Methionine gives this site its character: its flexible, sulfur-bearing side chain recurs along a strand and a long loop, among prolines, a histidine and a nearby arginine. The target is the methionine-rich copper-binding protein CopC from Sphingomonadaceae, possibly just one domain of it, and the binder is a 114-residue nanobody. All structures and outcomes here are computed, and none has been checked by experiment.

Target sequence: MRSLISALATTTLIVAAPALAHPKLLASTPAANATVKPLAKVELSFSEALVARLSTAQLVMTGMPGMADHPAMPMQGRVAIGPDGKSLVVTFARPLAAGSYRLSYQVVSADTHKVEGAIEFKVR

Starting nanobody: DVQLQESGGGLVQAGGSLRLSCAASGSILSFLAIGWWRQAPGKEREFVARIMNSGKIDLADSVKGRFTISIDSAENTLALQMNRLKPEDTAVYYCFAFDGFPYWGQGTQVTVSS

Co-folded model of the target and the binder:
């Protein structure tokens, strides 16, 4: 009398709750790490509606071709929320000069969640 | 169109002083930043000093305590006072202005002999 019992291991999938409460950067114009022609506008699209007075961005020029030890050059721009309520639009009085740029953003969604991030791009 | 013209370069012995000037064709106070960059033979152009339109002054670490940057608004000029010069300070010095677009002067040679 010998019974062989085969134990089947059941794999339990752990489903993480979706992080739908935090605004997520969906797209940018220019795209992150892109090289583009001179432009006067940077646009960031988010997954949630943004609170304009609590959302901002700063652009710095981080380099110019053939330059060493370039200190960050703050760029003056106007920040607004786009017509869909979910985009952060930064406009400049002149097209951006050739160089390397970093846009840092701090956004707050309408449901009060904050997110920070940055994108980088080049202008040629 | 912005024109920048440097002057005051020359040959000086180590430990000596020079004063560079930069004349601008437009109001020097209208720029977001104005300053000095330099390029030694075989090297990239590197930052030396700037004045932001806020009045904030930035200096490269290699020149702190030795170089002073200033604006003479009456003369519409930017100045760089260079003291205790070292052979390593030998370079072409460029006036730089920025209003959202970079403008460069033609450069002035500074040579520091040992």
């Amino acid at each position: 009398m010998r019974s062989l019992i085969s134990a089947l291991a059941t794999t339990t999938l752990i489903v993480a709750a979706p992080a739908l409460a935090h605004p997520k950067l969906l797209a940018s114009t220019p795209a992150a790490n892109a090289t583009v022609k001179p432009l006067a506008k940077v646009e960031l699209s988010f997954s949630e509606a943004l609170v304009a007075r609590l959302s901002t961005a700063q652009l710095v020029m981080t380099g110019m071709p053939g330059m060493a030890d370039h200190p960050a050059m703050p760029m003056q721009g106007r920040v607004a929320i786009g017509p869909d309520g979910k985009s952060l639009v930064v406009t400049f009085a002149r097209p951006l000069a050739a160089g390397s740029y970093r846009l840092s953003y701090q956004v707050v969604s309408a449901d009060t969640h904050k997110v920070e991030g940055a994108i980088e791009f080049k202008v040629r | 169109d912005v024109q920048l013209q440097e002057s005051g370069g020359g040959l000086v012995q180590a430990g000596g002083s020079l004063r560079l000037s930069c004349a601008a064709s437009g109001s020097i106070l209208s720029f977001l930043a104005i300053g000095w960059w330099r390029q030694a033979p075989g090297k990239e152009r590197e930052f030396v000093a700037r004045i932001m339109n806020s009045g904030k002054i930035d200096l490269a670490d290699s020149v702190k305590g030795r170089f002073t940057i200033s604006i003479d608004s009456a003369e519409n000029t930017l100045a760089l006072q260079m003291n205790r010069l070292k052979p390593e300070d030998t370079a072409v010095y460029y006036c730089f202005a920025f209003d959202g677009f970079p403008y460069w002067g033609q450069g002035t040679q500074v040579t520091v002999s040992s």

Residues are numbered sequentially along each chain, not by an antibody scheme. Each round makes one or more swaps in the incumbent, the best binder so far, and is judged against it.

In the starting model, the binder's CDR1 and CDR2 meet the target's Pro71 to Pro74 stretch, framework residues lie along target Met67 to Pro71, and CDR3 reaches from the methionines to target Arg94.

Round 1. What does L32Y do in CDR1?

Result: The swap is predicted to be harmful. Binder Leu32 only grazes target Gln76, and with tyrosine there the complex cannot be modelled reliably. A larger, stiffer side chain may fit poorly, but so faint an original contact explains little.

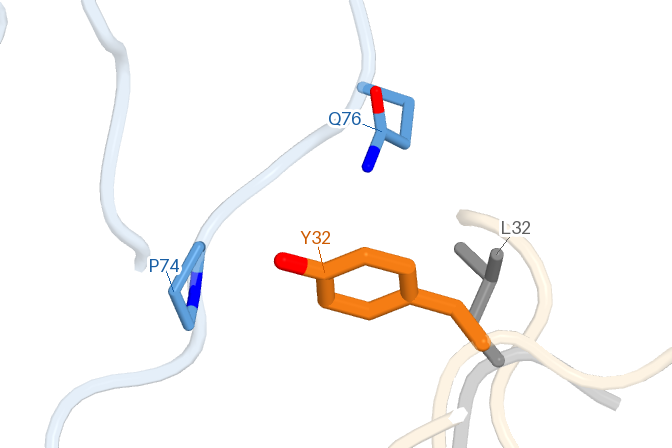
L32Y near target Pro74 and Gln76, with the old side chain in gray, the new one in orange and target residues in blue. In every panel, a dashed line is a polar contact in that particular model; the description keeps to bonds found in a majority of the models.

Round 2. How does A33P/F96L, in CDR1 and CDR3, compare?

Result: It ranks lower. Binder Ala33 rests against target Met73 and binder Phe96 against target Met64, while the variant's placement is uncertain. Proline may strain the backbone, and leucine offers methionine less surface than a ring does; either could be responsible.

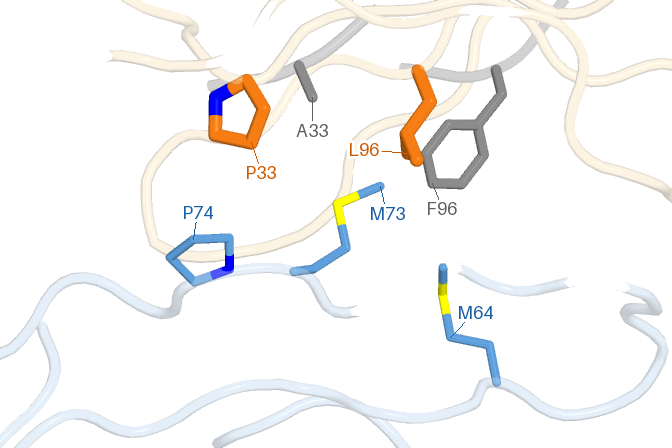
F96L and A33P with target Met64, Met73 and Pro74.

Round 3. What follows from L32N/Y103A, in the same two loops?

Result: A predicted loss. Binder Leu32, at the edge of target Gln76, becomes small and polar, and position 103 gives up the tyrosine that hydrogen-bonds to target Arg94. Losing that bond is a plausible cost, but no dependable model emerges and the swaps cannot be separated.

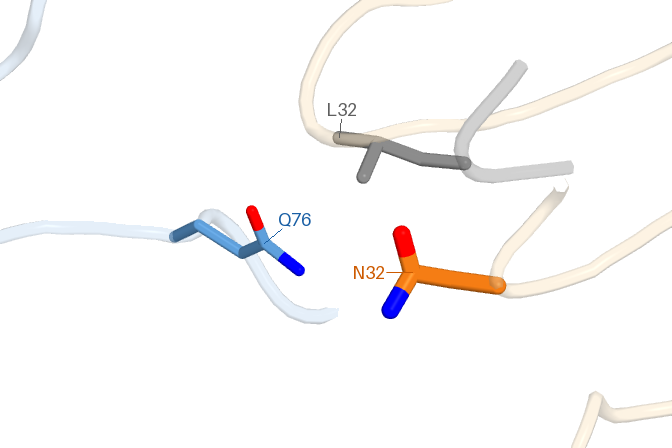
L32N beside target Gln76.

Round 4. How does R50S/F98I fare in CDR2 and CDR3?

Result: The calculation disfavors it. Binder Arg50 lies against target Pro71 and hydrogen-bonds to the Ala72 backbone, while binder Phe98 nestles among target Met61, Met73 and Met75. Both replacements are smaller and probably leave gaps, though the variant's geometry is too uncertain to show this.

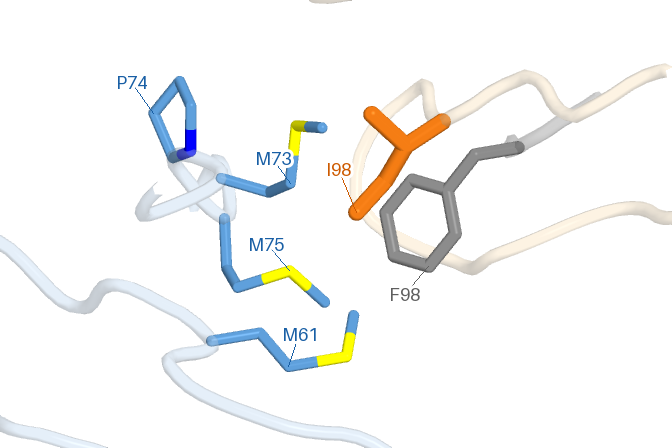
F98I among target Met61, Met73, Pro74 and Met75.

Round 5. What about neighboring CDR3 swaps, P102V/Y103H?

Result: They are predicted to impair binding severely. Binder Pro102 touches target Met64, and binder Tyr103 bonds to target Arg94. Valine loosens the backbone and histidine has less reach than tyrosine, but without a trustworthy complex the size of the loss goes unexplained.

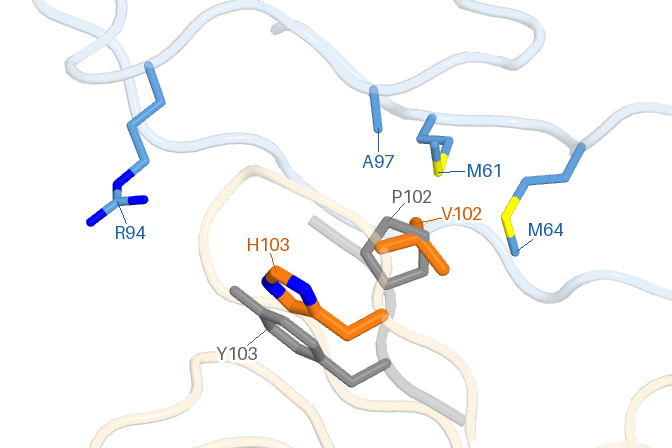
P102V and Y103H with target Met61, Met64, Arg94 and Ala97.

Round 6. Where does L32Y/F101A rank?

Result: Below the incumbent. Alanine removes the CDR3 ring that lies against target Arg94, and again the binder cannot be placed with confidence. Since L32Y was disfavored alone, this round says little about Phe101 itself.

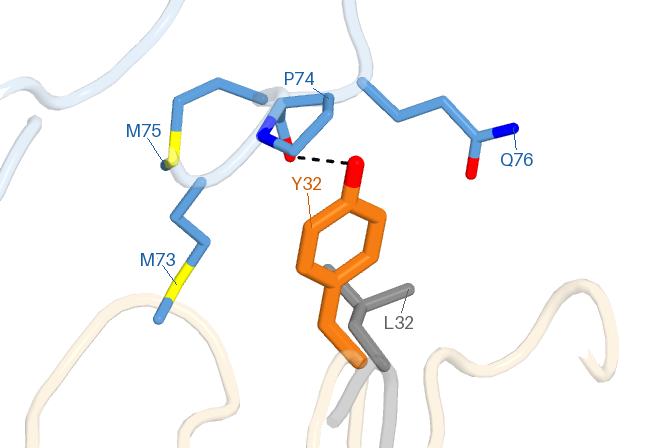
L32Y with target Met73, Pro74, Met75 and Gln76.

Round 7. What happens with P102Y in CDR3?

Result: A large predicted gain, and this design becomes the incumbent. Where binder Pro102 reached only target Met64, tyrosine contacts Met64, Met67, His70 and Met73 and hydrogen-bonds to His70. Aromatic rings pair well with methionine's polarizable sulfur, so the gain probably comes from filling space within this cluster.

Elsewhere, binder Arg45 gains a backbone hydrogen bond with target Gly66, and binder Glu46 no longer sits near the like charge of target Asp69. Binder Phe96 loses its contact with target Met64.

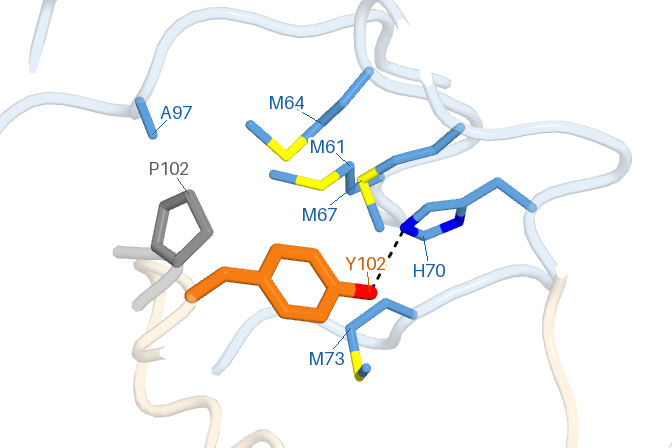
P102Y among target Met61, Met64, Met67, His70, Met73 and Ala97.

Round 8. What does G100Q do in the same loop?

Result: It is predicted to be harmless but no better, so the incumbent stays. Binder Gly100 skims target Met61, Met75, Arg94 and Ala97. Glutamine settles against Met75 and Arg94 and hydrogen-bonds to the backbone of Arg94 and Pro95. The new bonds may only repay the cost of taking a flexible, polar side chain out of water.

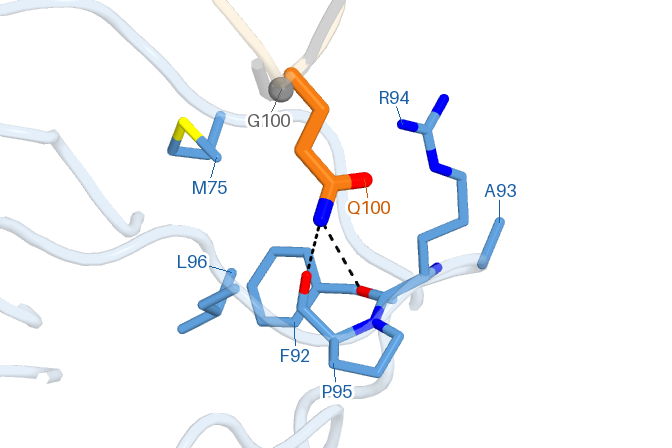
G100Q with target Met75 and the stretch from Phe92 to Leu96.

Round 9. How does F101I, one position along, compare?

Result: It ranks far lower. Binder Phe101 lies against target Arg94 and Ala97, whereas isoleucine keeps no lasting contact. Binder Leu32 and Ala33 also lose target Gln76 and Met73, respectively. Hydrophobicity alone seems insufficient here: a flat ring can cover an arginine side chain as a short, branched one cannot.

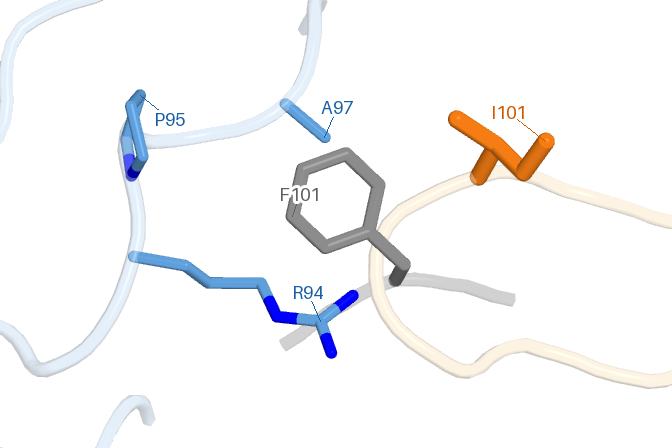
F101I beside target Arg94, Pro95 and Ala97.

Round 10. What comes of A33L/F96Y?

Result: The pair is strongly disfavored by the calculation. Binder Leu33 keeps alanine's contact with target Met73. Binder Phe96 only brushed that methionine, while Tyr96 meets target Met64 and His70 and hydrogen-bonds to the latter. The binder repositions, and its Trp37 loses target His70 and Pro71. Added bulk at either position may displace a better arrangement, despite the new bond.

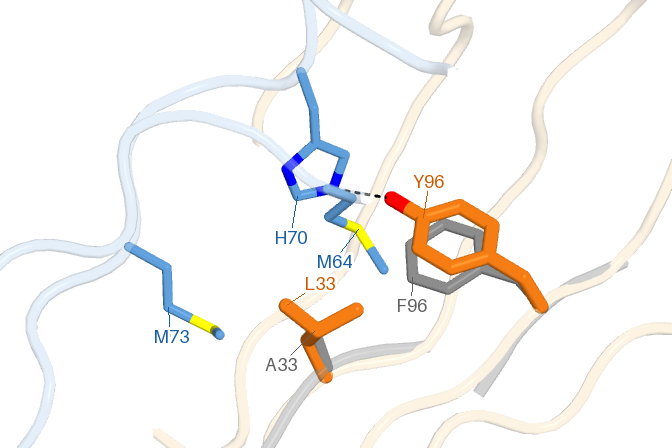
F96Y and A33L with target Met64, His70 and Met73, the old binder laid onto the new pose.

Round 11. How does D99N/F101L fare in CDR3?

Result: A large predicted loss. Binder Asp99 forms a salt bridge with target Arg94, and neutral asparagine manages only a backbone hydrogen bond. Binder Leu101 fails to hold the ring's contacts with target Arg94 and Ala97. Both swaps take something from the same arginine, so neither can be blamed alone.

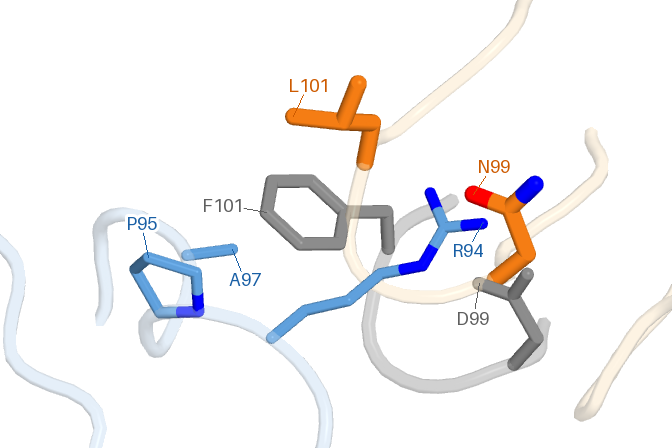
F101L and D99N with target Arg94, Pro95 and Ala97.

Round 12. And G100P/Y103K, also in CDR3?

Result: This pair is predicted to impair binding. Binder Pro100 leans on target Met75, which glycine only skimmed, but Lys103 loses tyrosine's hydrogen bond to target Arg94 and finds no stable partner. Proline may restrict the loop, and a positive lysine is a poor match for arginine.

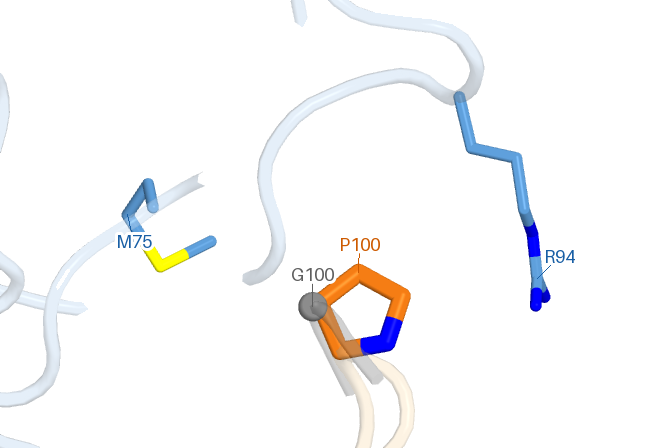
G100P with target Met75 and Arg94.

Round 13. What is the effect of M52R/F101L, in CDR2 and CDR3?

Result: The design ranks much lower. Binder Met52 rests on target Pro74, which arginine hardly reaches. Binder Leu101 keeps target Ala97 this time but again misses Arg94. That fits a need for the ring, although placing a charge beside the nonpolar proline may contribute too.

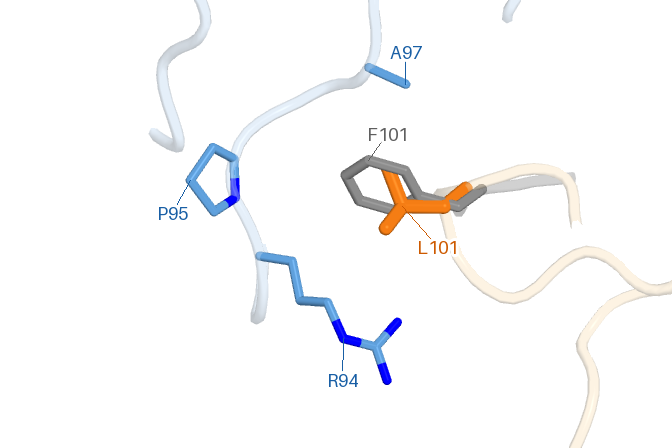
F101L near target Arg94, Pro95 and Ala97.

Round 14. How does A33L/R50I compare, in CDR1 and CDR2?

Result: It is predicted to be very harmful. Binder Leu33 still touches target Met73, and Ile50 keeps target Pro71 but cannot make arginine's hydrogen bond to the Ala72 backbone. Binder Met52 and Trp37 lose target Pro74 and Met67, respectively. Leucine may crowd position 33, or isoleucine may cover too little of the loop.

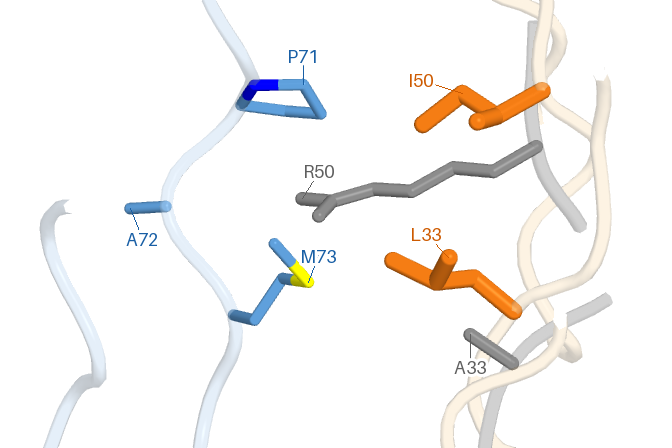
R50I and A33L with target Pro71, Ala72 and Met73.

Round 15. What does F101R/Y102P do to CDR3?

Result: The calculation disfavors it heavily. Restoring binder Pro102 cuts the tyrosine's broad contact back to target Met64 and removes the bond to His70. Binder Arg101 touches target Arg94 and hydrogen-bonds to the Pro95 backbone, but sets positive charge against positive charge. Undoing round 7 could explain much of the loss, so the repulsion's share is unknown.

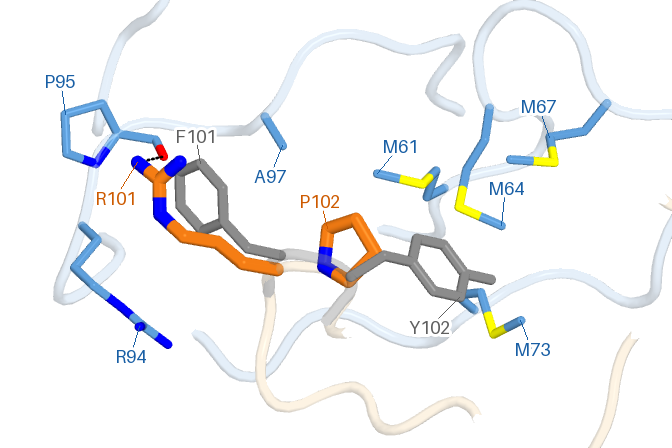
Y102P and F101R with target Met61, Met64, Met67, Met73, Arg94, Pro95 and Ala97.

Round 16. Where does A33T/R50F rank?

Result: Higher, and both swaps pass into the new incumbent. Binder Thr33 keeps the contact with target Met73. Binder Phe50 gives up arginine's bond to the target's Ala72 backbone but spreads beyond Pro71 to His70 and Met73. Nearby, binder Leu32 gains target Met75, binder Trp37 trades target Pro71 for Met64, and binder Phe47 gains target His70.

A broad ring plausibly suits this surface of histidine, proline and methionine better than a charged chain does, though neither swap is tested alone.

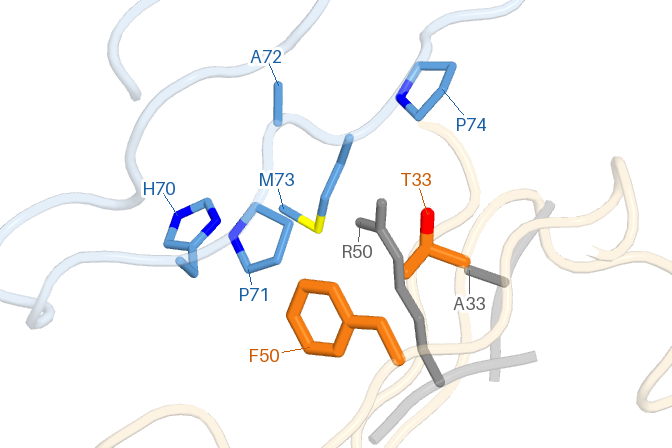
R50F and A33T with the target stretch from His70 to Pro74.

Round 17. What follows from F96Q in CDR3?

Result: A steep predicted loss. In the incumbent, binder Phe96 sits against target Met64 and Met73, and glutamine makes only glancing contact with them. This single swap suggests that a polar amide cannot stand in for a nonpolar ring between the methionines.

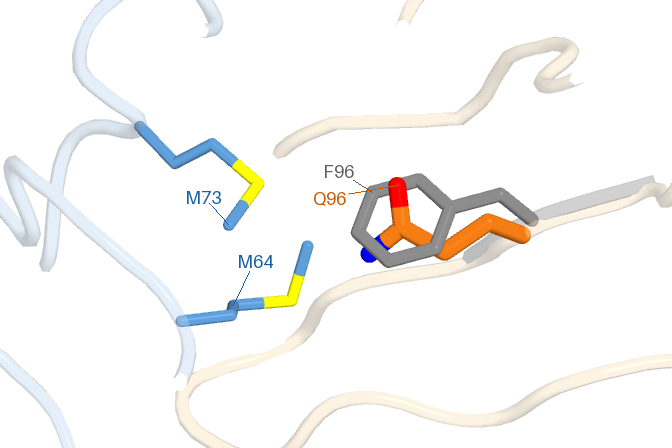
F96Q with target Met64 and Met73.

Round 18. How does D99G/Y103F fare?

Result: It is predicted to impair binding greatly. Binder Asp99 holds target Arg94 through a salt bridge and a backbone hydrogen bond, and glycine keeps neither. Binder Tyr103 now only brushes that arginine, and phenylalanine has no lasting contact. The aspartate is the likelier cause, in line with round 11, but it is never changed alone.

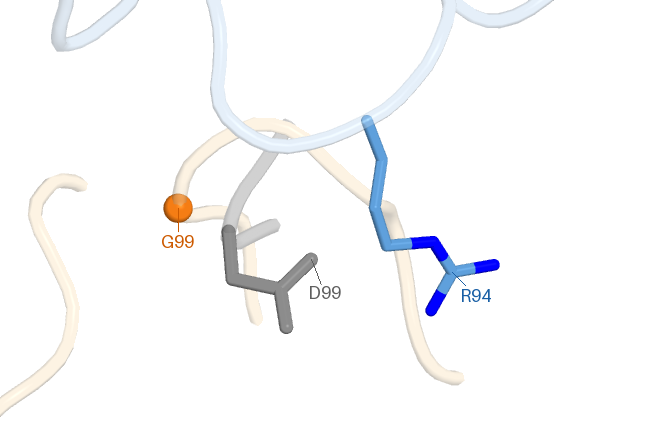
D99G beside target Arg94.

Round 19. What does M52W do in CDR2?

Result: It ranks far lower. Tryptophan keeps methionine's contact with target Pro74 and adds Met73, but its neighbors lose theirs: binder Leu32 with target Met75, Thr33 with Met73, and Phe50 with His70. The bulky ring appears to disturb more packing than it supplies.

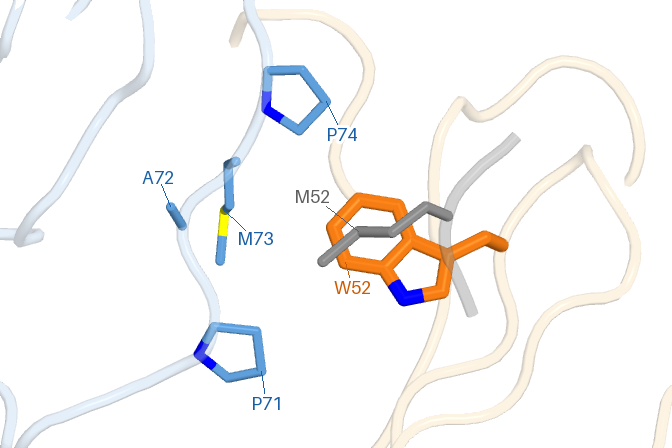
M52W with target Pro71, Ala72, Met73 and Pro74.

The best design overall is the incumbent from round 16, carrying A33T/R50F/P102Y. It ranks far above the start, and its interface is predicted with confidence.

Final nanobody: DVQLQESGGGLVQAGGSLRLSCAASGSILSFLTIGWWRQAPGKEREFVAFIMNSGKIDLADSVKGRFTISIDSAENTLALQMNRLKPEDTAVYYCFAFDGFYYWGQGTQVTVSS

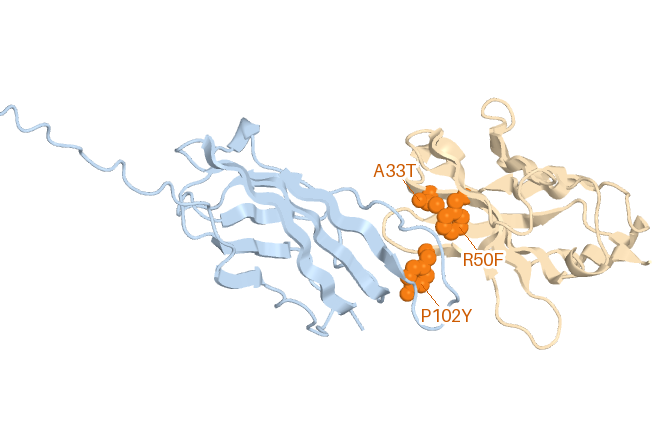
The whole final complex, with the target in pale blue, the binder in pale orange and side chains that differ from the start as orange spheres.

Against this target, the predictions favor aromatic rings fitted among the methionines. Binder Phe96 meets target Met64 and Met73, binder Phe98 meets Met61, Met73 and Met75, and framework Trp37 and Trp104 cover Met64 and Met67. Binder Phe50 and Phe47 line target His70 and Pro71. Tyrosine at 102 gives the clearest single gain. In the final model it lies against target Met61, Met64 and Pro65 and bonds to the Ala98 backbone, so its ring may matter more than its earlier bond to His70.

At target Arg94, the calculation favors an acidic side chain at binder position 99 and a flat ring at 101. Around target Met73 to Gln76, it favors moderate size: leucine at 32, a small residue such as threonine at 33, and methionine at 52. Position 100 tolerates glutamine without benefit.

The predictions argue against replacing the interface rings with small, branched or polar side chains, and against large rings at 32 or 52. On the weaker evidence of paired swaps, they also disfavor removing the charge at 99 or bringing positive charge toward Arg94. An extra hydrogen bond is no assurance of a predicted gain, especially when the surrounding packing is lost.